# Reading a nanobody interface on a repair endonuclease

The target is a very-short-patch-repair endonuclease from the FCB group of bacteria: MTKKQIIEIARQLRKQQTVSERKLWEILRGRKFLGLKFLRQHPIIYICNDKLHFFIADFYCAEKKIVLELDGKVHDSQKDRDQMRDYIINSMGLKVLRIKNEELLDIELVLERIKNFIESV

The starting binder is a nanobody (VHH): EVQLLESGGGEVQPGGSLRLSCAASGFTFSRYFMSWYRQAPGKQREWVSTIFASGITDYAESVKGRFTISRDNAKNTLYLQMSSLRAEDTAVYYCAAIDHRRFVGPPKDEADPRYWGQGTLVTVKP

Modelled complex:
Amino acid sequence: MTKKQIIEIARQLRKQQTVSERKLWEILRGRKFLGLKFLRQHPIIYICNDKLHFFIADFYCAEKKIVLELDGKVHDSQKDRDQMRDYIINSMGLKVLRIKNEELLDIELVLERIKNFIESV
Amino acid sequence: EVQLLESGGGEVQPGGSLRLSCAASGFTFSRYFMSWYRQAPGKQREWVSTIFASGITDYAESVKGRFTISRDNAKNTLYLQMSSLRAEDTAVYYCAAIDHRRFVGPPKDEADPRYWGQGTLVTVKP
């Protein structure tokens, strides 16, 4: 798999968005939140064992080296995968904040969580 | 309730061909990366192929050039065209769906998929 192919995978995902993704994106886009540039469905490419690997960040801010992840309901069997993903993200010098979709019912609380998270980095 | 229903398995002679299908329901098919895995008797389940939401494909080295993965997002269906079949291709073949938000690198580990089908048996006779 090539870097060009990975970029195309992410570009196709950006053509679709969930209700939760759209709600948060309308606030983050265009530097509207704290003047920071966020990208959505952004590919983060890394090398492991001499091979290209990647993940797709829901929201990414290069200026603060952070990733925001929107989670649906999570079963216990998927928590180990989330921990492995977070470990890889942290090993790349990025910090991750996970936001549950139901938390977006109180968008002001979510924005305060994001602001506090950004200030702690 | 998510369902992944594989079909198209059966017996075939060496050098033969089969086409597997997987009908999907209960999730937004077009947002998922779709994969085939297989498990031979007495072996661990192994990755065969992935088709990404973009239509880009990736294959295990053992099947590259012989197998073709495809998807029809309008029909919520995943396919695997298998040709030049060999005895070592004998396995139960599983349809799998990968949530792109939990995806980390190429899907080589059966812990990557969020949903699994029940499998369809492919037997390549000696």
């Amino acid at each position: 798999m090539t870097k060009k192919q990975i970029i195309e995978i992410a570009r196709q995902l950006r053509k679709q968005q969930t209700v939760s993704e759209r709600k948060l994106w309308e606030i983050l886009r265009g530097r509207k939140f704290l003047g920071l540039k966020f990208l959505r469905q952004h590919p983060i490419i890394y090398i492991c064992n001499d091979k290209l690997h990647f993940f797709i960040a829901d929201f990414y801010c290069a200026e603060k080296k952070i990733v925001l992840e929107l989670d649906g309901k999570v079963h216990d069997s998927q928590k180990d995968r989330d921990q492995m993903r977070d470990y890889i993200i942290n090993s790349m010098g990025l910090k991750v904040l996970r936001i549950k979709n139901e938390e977006l019912l109180d968008i002001e609380l979510v924005l305060e969580r994001i602001k506090n998270f950004i200030e702690s980095v | 309730e998510v369902q992944l229903l594989e079909s198209g398995g059966g017996e075939v002679q060496p050098g033969g061909s089969l086409r597997l299908s997987c009908a999907a329901s209960g999730f937004t098919f077009s947002r998922y990366f779709m994969s085939w895995y297989r498990q031979a008797p007495g072996k661990q389940r192994e990755w065969v192929s992935t088709i990404f939401a973009s239509g880009i494909t990736d294959y295990a080295e053992s099947v590259k050039g012989r197998f073709t993965i495809s998807r029809d997002n309008a029909k919520n269906t995943l396919y695997l065209q298998m040709s030049s079949l060999r005895a070592e291709d004998t396995a139960v073949y599983y349809c799998a769906a990968i949530d792109h938000r939990r995806f980390v690198g190429p899907p080589k580990d059966e812990a990557d998929p969020r949903y699994w089908g029940q499998g369809t048996l492919v037997t390549v006779k000696p």

The nanobody's CDR1 and CDR2 loops meet the target helix carrying Ile9 and Leu13. CDR3 reaches across the target strand around Phe54 to a charged helix bearing Arg81, Asp82 and Arg85. Numbering is sequential along each chain, with no antibody scheme.

Every structure and binding outcome here is a computer prediction, not a measurement. Each candidate edits the working design, meaning the best binder so far.

## 1. Phe52→Tyr

Q: Is Phe52→Tyr an improvement over the starting design?

A: No, predicted binding is on par. Either ring at this CDR2 position rests against target Met1 and Ile9, so the added hydroxyl appears to offer little. The edit is dropped.

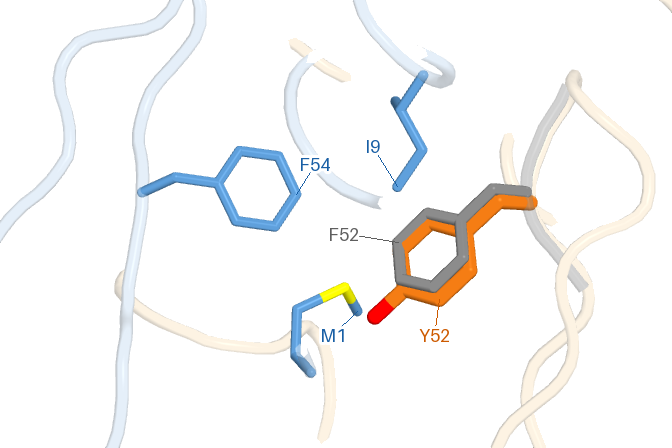
Phe52→Tyr, with the old side chain in gray, the new one in orange, and target Met1, Ile9 and Phe54 in blue. In every panel, a dashed line is a polar contact in that particular model; the text counts only contacts that most of the models share.

## 2. Pro113→Val

Q: Does Pro113→Val outperform the working design?

A: No, modelled performance is level. In CDR3, proline has no lasting target contact and valine only grazes target Gln78. Contacts gained elsewhere, including a salt bridge from binder Asp109 to target Arg81, bring no net benefit.

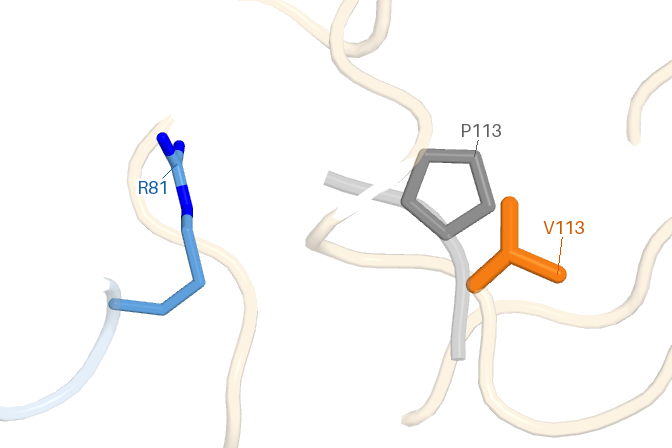
Pro113→Val, shown with target Arg81.

## 3. Val104→Trp + Asp112→Tyr

Q: Does Val104→Trp + Asp112→Tyr favour or disfavour binding?

A: It is predicted to do neither. Tryptophan extends CDR3's packing to target Phe55, Arg81 and Met84, while tyrosine gives up aspartate's salt bridge to target Arg81. Gains and losses may cancel.

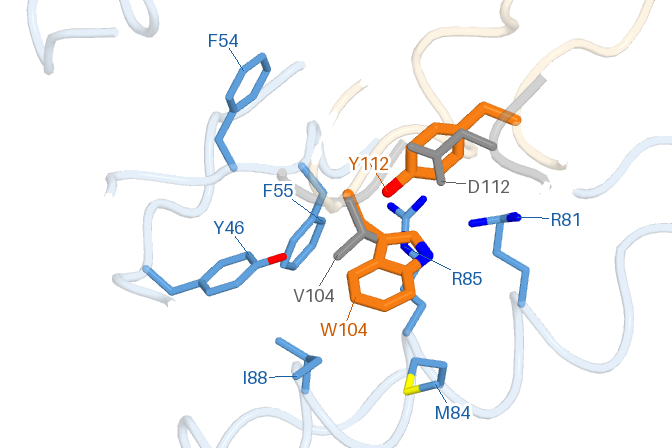
Val104→Trp + Asp112→Tyr, with target Phe55, Arg81, Met84 and Ile88.

## 4. Arg101→Glu + Ala111→Val

Q: Does Arg101→Glu + Ala111→Val improve on the working design?

A: No, it is a predicted step backward. Beforehand, CDR3's Arg101 lies against target Asp58, and Ala111 skims target Arg81. Glutamate might repel that aspartate, but the candidate cannot be placed reliably, and neither edit is tested alone.

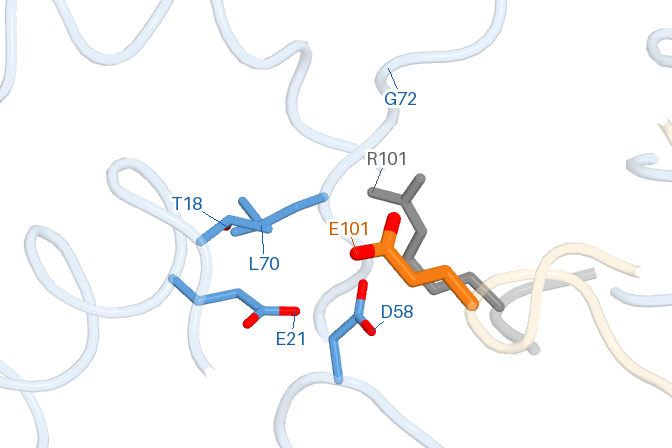
Arg101→Glu, with target Glu21, Asp58 and Leu70.

## 5. Arg102→Pro + Asp112→Glu

Q: Is it correct that Arg102→Pro + Asp112→Glu outperforms the working design?

A: No, it is predicted to underperform by a wide margin. The original CDR3 residues form salt bridges with target Asp82 and Arg81, respectively. Proline removes a charge and constrains the backbone, making it the likelier cause, though no dependable structure confirms this.

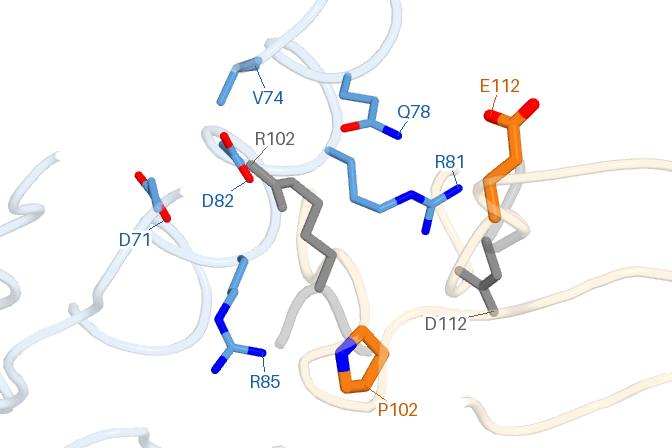
Arg102→Pro + Asp112→Glu, laid onto the earlier design's pose, with target Arg81 and Asp82.

## 6. Ile56→Asp + Pro113→Glu

Q: How does Ile56→Asp + Pro113→Glu affect binding?

A: It strongly disfavours predicted binding. CDR2's Ile56 sits against target Gln5, Glu8 and Ile9, whereas binder Pro113 has no stable partner. Aspartate may spoil nonpolar packing and repel target Glu8, but the new arrangement is uncertain and either edit could contribute.

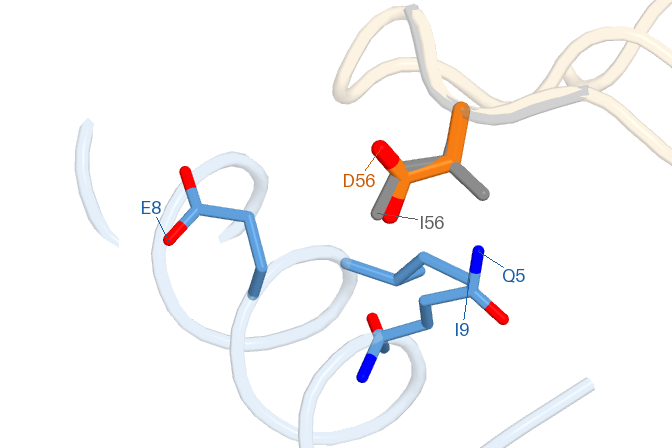
Ile56→Asp, laid onto the earlier design's pose, with target Gln5, Glu8 and Ile9.

## 7. Arg31→Ser + Pro113→Gln

Q: Is Arg31→Ser + Pro113→Gln an improvement?

A: No, computed binding is about the same. Serine in CDR1 loses arginine's hydrogen bond to target Gln16 and salt bridge to target Glu21. However, binder Arg101 now pairs with that glutamate, and Gln113 hydrogen-bonds to the backbone of target Arg81, which may compensate.

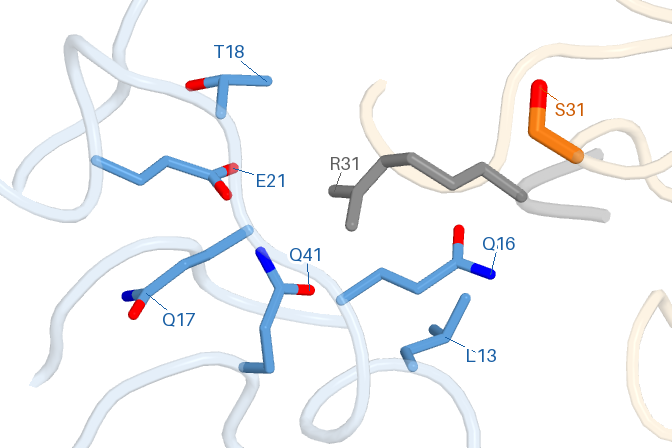
Arg31→Ser, with target Leu13, Gln16 and Glu21.

## 8. Asp58→Glu + Ala111→Ser

Q: Does Asp58→Glu + Ala111→Ser outperform the working design, still the starting sequence?

A: Yes, it is predicted to bind better. The longer glutamate in CDR2 settles against target Met1, which aspartate hardly reaches, and binder Ala53 gains contact with target Leu13. Serine, like alanine, only brushes target Arg81. Extra reach may explain the gain, although the edits are not separated. Both are carried forward.

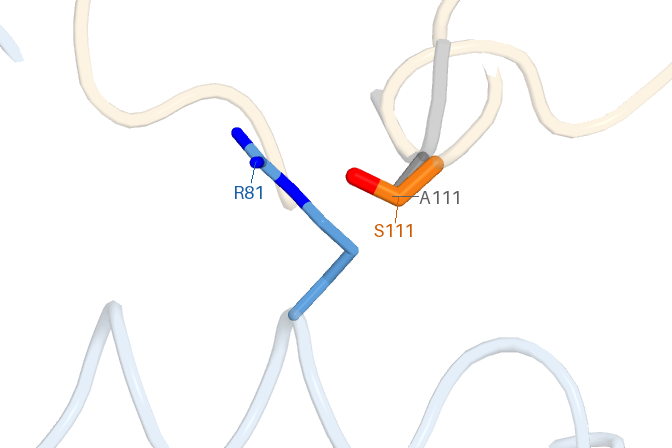
Ala111→Ser, with target Arg81.

## 9. Phe103→Tyr

Q: Does Phe103→Tyr favour or disfavour binding?

A: It favours predicted binding and is kept. This CDR3 residue retains its packing against target Phe54 and its backbone hydrogen bond to target Arg85. Binder Ser111 now leans on target Arg81, but the contacts reveal no direct role for the new hydroxyl.

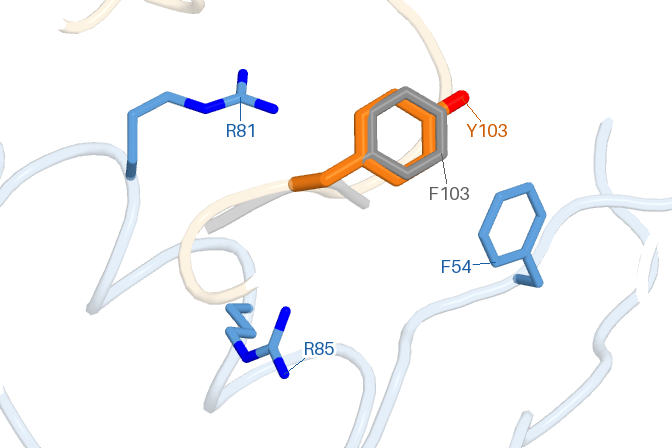
Phe103→Tyr, with target Phe54, Arg81 and Arg85.

## 10. Ala53→Val + Pro106→Val

Q: Is Ala53→Val + Pro106→Val an improvement over the working design?

A: Yes, a predicted improvement. Val53 in CDR2 keeps alanine's partners, target Gln12 and Leu13. Val106 in CDR3 retains target His53 and adds target Cys48. Fuller nonpolar packing at either position could be responsible, and both edits join the working design.

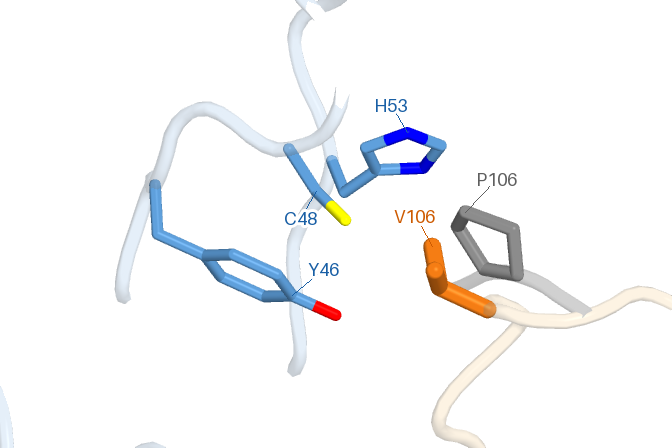
Pro106→Val, with target Tyr46, Cys48 and His53.

## 11. His100→Tyr + Arg101→Leu

Q: Is it correct that His100→Tyr + Arg101→Leu outperforms the working design?

A: No, expected performance is on par. In CDR3, tyrosine keeps histidine's contacts and adds hydrogen bonds to target Glu21 and Asp58. Leucine preserves packing on target Asp58 and the backbone bond to target Arg85. The new polar bonds may merely repay the cost of displacing water.

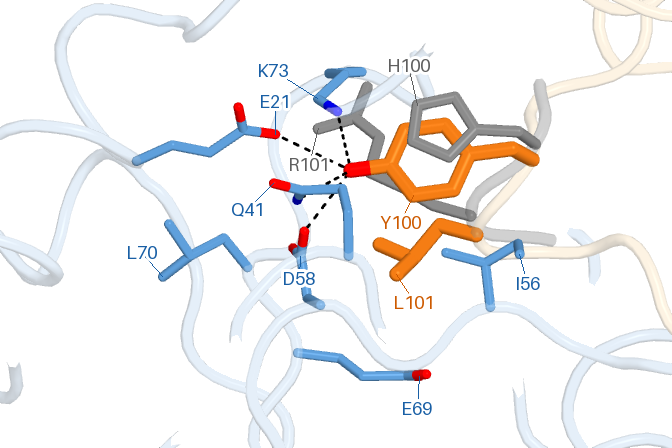
His100→Tyr + Arg101→Leu, with target Glu21, Gln41, Asp58 and Glu69.

## 12. Glu58→Ile + Val104→Trp

Q: What does Glu58→Ile + Val104→Trp do to binding?

A: It disfavours modelled binding. Isoleucine nearly loses touch with target Met1. Tryptophan trades packing on target Arg85 for target Ile88, and binder Tyr103 loses its backbone bond to that arginine. Either change could account for the decline.

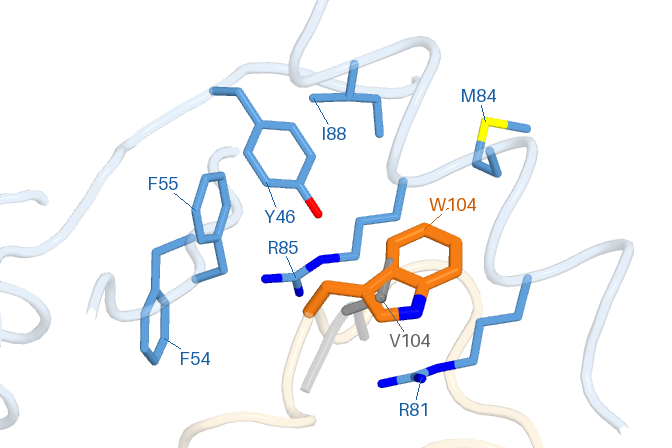
Val104→Trp, with target Tyr46, Met84, Arg85 and Ile88.

## 13. Val53→Gln

Q: Does Val53→Gln improve on the working design?

A: No, predicted binding takes a step backward. Glutamine stays against target Leu13 but loses target Gln12. A compact nonpolar side chain seems to suit this helix face better than a longer polar one.

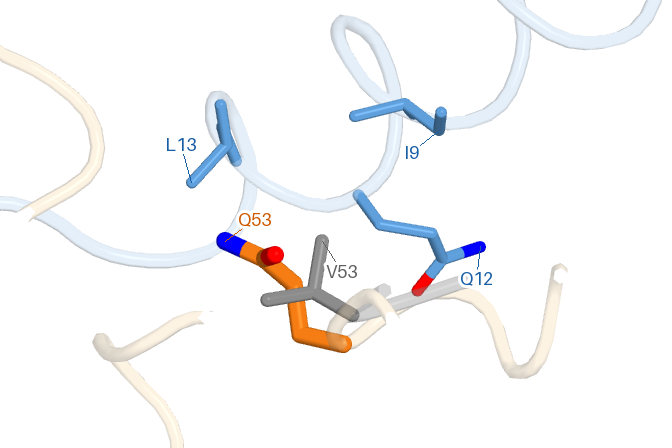
Val53→Gln, with target Ile9, Gln12 and Leu13.

## 14. Ile56→Val + Arg102→Tyr

Q: Does Ile56→Val + Arg102→Tyr outperform the working design?

A: No, computed performance is similar. Valine still meets target Gln5. Tyrosine forfeits salt bridges to target Asp71 and Asp82, yet lies against target Val74, Gln78 and Asp82. Packing may therefore substitute for charge here.

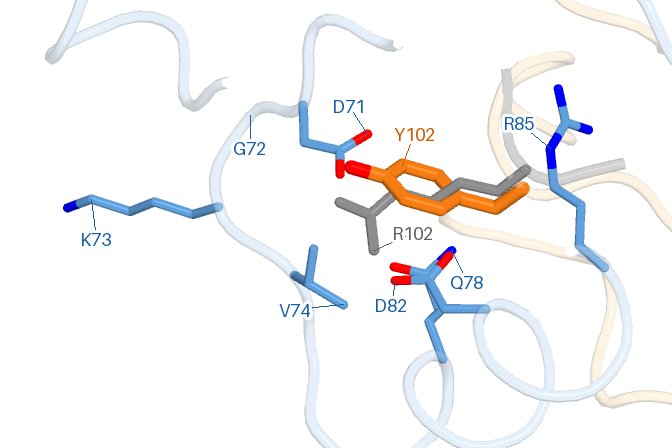
Arg102→Tyr, with target Asp71, Val74, Gln78 and Asp82.

## 15. Arg31→Tyr + Phe33→Val

Q: Does Arg31→Tyr + Phe33→Val favour or disfavour binding?

A: It disfavours predicted binding heavily. In CDR1, tyrosine replaces the salt bridge to target Glu21 with a hydrogen bond, while valine loses phenylalanine's hold on target Ile9, Leu13 and Phe54. Since candidate 7 tolerates losing Arg31, the missing Phe33 ring is the likelier cause, though unproven.

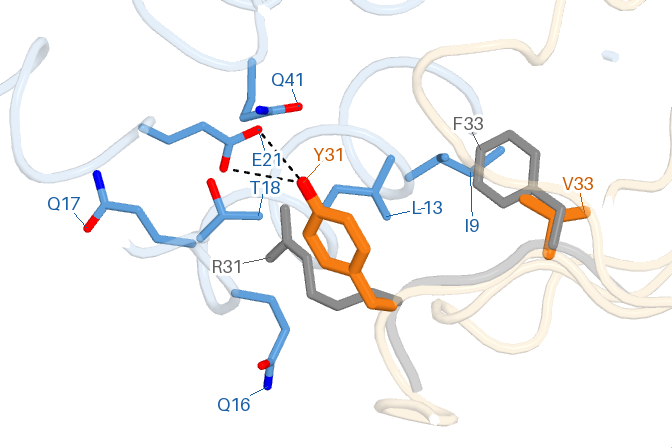
Arg31→Tyr + Phe33→Val, with target Ile9, Leu13, Gln16 and Glu21.

## 16. Val104→Trp + Arg114→Asn

Q: Is Val104→Trp + Arg114→Asn an improvement?

A: No, it is expected to bind worse. Tryptophan gains packing on target Tyr46, Phe55, Ile88 and Ile89, but asparagine drops arginine's contact with target Gln78, and binder Arg102 loses its salt bridges. The bulky ring may shift CDR3, although its effect is not isolated.

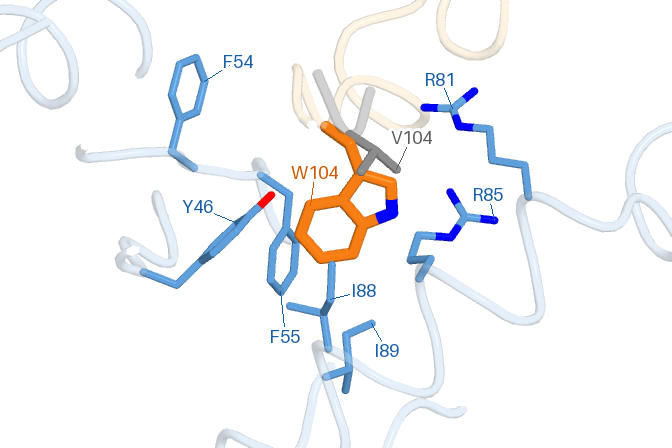
Val104→Trp, with target Tyr46, Phe55, Ile88 and Ile89.

## 17. Tyr103→Gln

Q: Is it correct that Tyr103→Gln outperforms the working design?

A: No, it is predicted to underperform. Glutamine hydrogen-bonds to the backbone of target Phe54 instead of packing against that residue, and binder Val106 loses target His53. The polar bond appears to be a poor substitute for an aromatic ring.

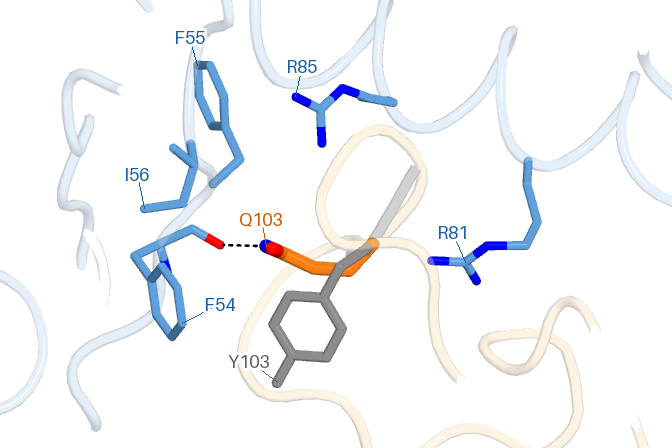
Tyr103→Gln, with target Phe54, Phe55 and Arg85.

## The resulting design

Candidate 10 is the best overall, with predicted binding far better than the start and a confidently modelled interface. It carries Ala53→Val + Asp58→Glu + Phe103→Tyr + Pro106→Val + Ala111→Ser.

Its sequence is: EVQLLESGGGEVQPGGSLRLSCAASGFTFSRYFMSWYRQAPGKQREWVSTIFVSGITEYAESVKGRFTISRDNAKNTLYLQMSSLRAEDTAVYYCAAIDHRRYVGVPKDESDPRYWGQGTLVTVKP

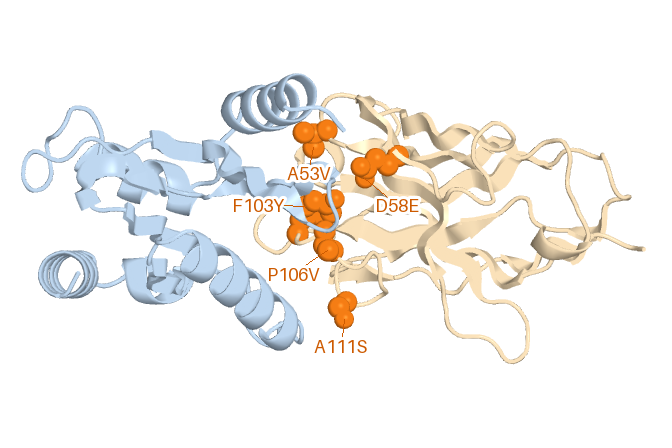
The whole final complex, with the target in pale blue, the binder in pale orange, and side chains that differ from the start as orange spheres.

## What this target wants from a binder

Along the target's first helix, the predictions favour nonpolar packing: aromatic rings at binder positions 33 and 52, compact valine at 53, and isoleucine or valine at 56. Glutamate at binder position 58 appears useful for reaching target Met1.

In CDR3, they favour an aromatic residue at 103 against target Phe54, with tyrosine the best of those tried. Valine suits binder positions 104 and 106, and backbone hydrogen bonds to target Arg85 persist through every improvement. Binder Arg31, Arg102 and Asp112 complement target charges, though each can be replaced without net loss in at least one pairing.

The predictions argue against glutamine at binder positions 53 and 103. With less certainty, because the evidence comes from paired edits, they also discourage shrinking 33, placing acids at 56 or 101, and putting proline at 102. Tryptophan at 104 never features in an improvement, even when it touches more of the target.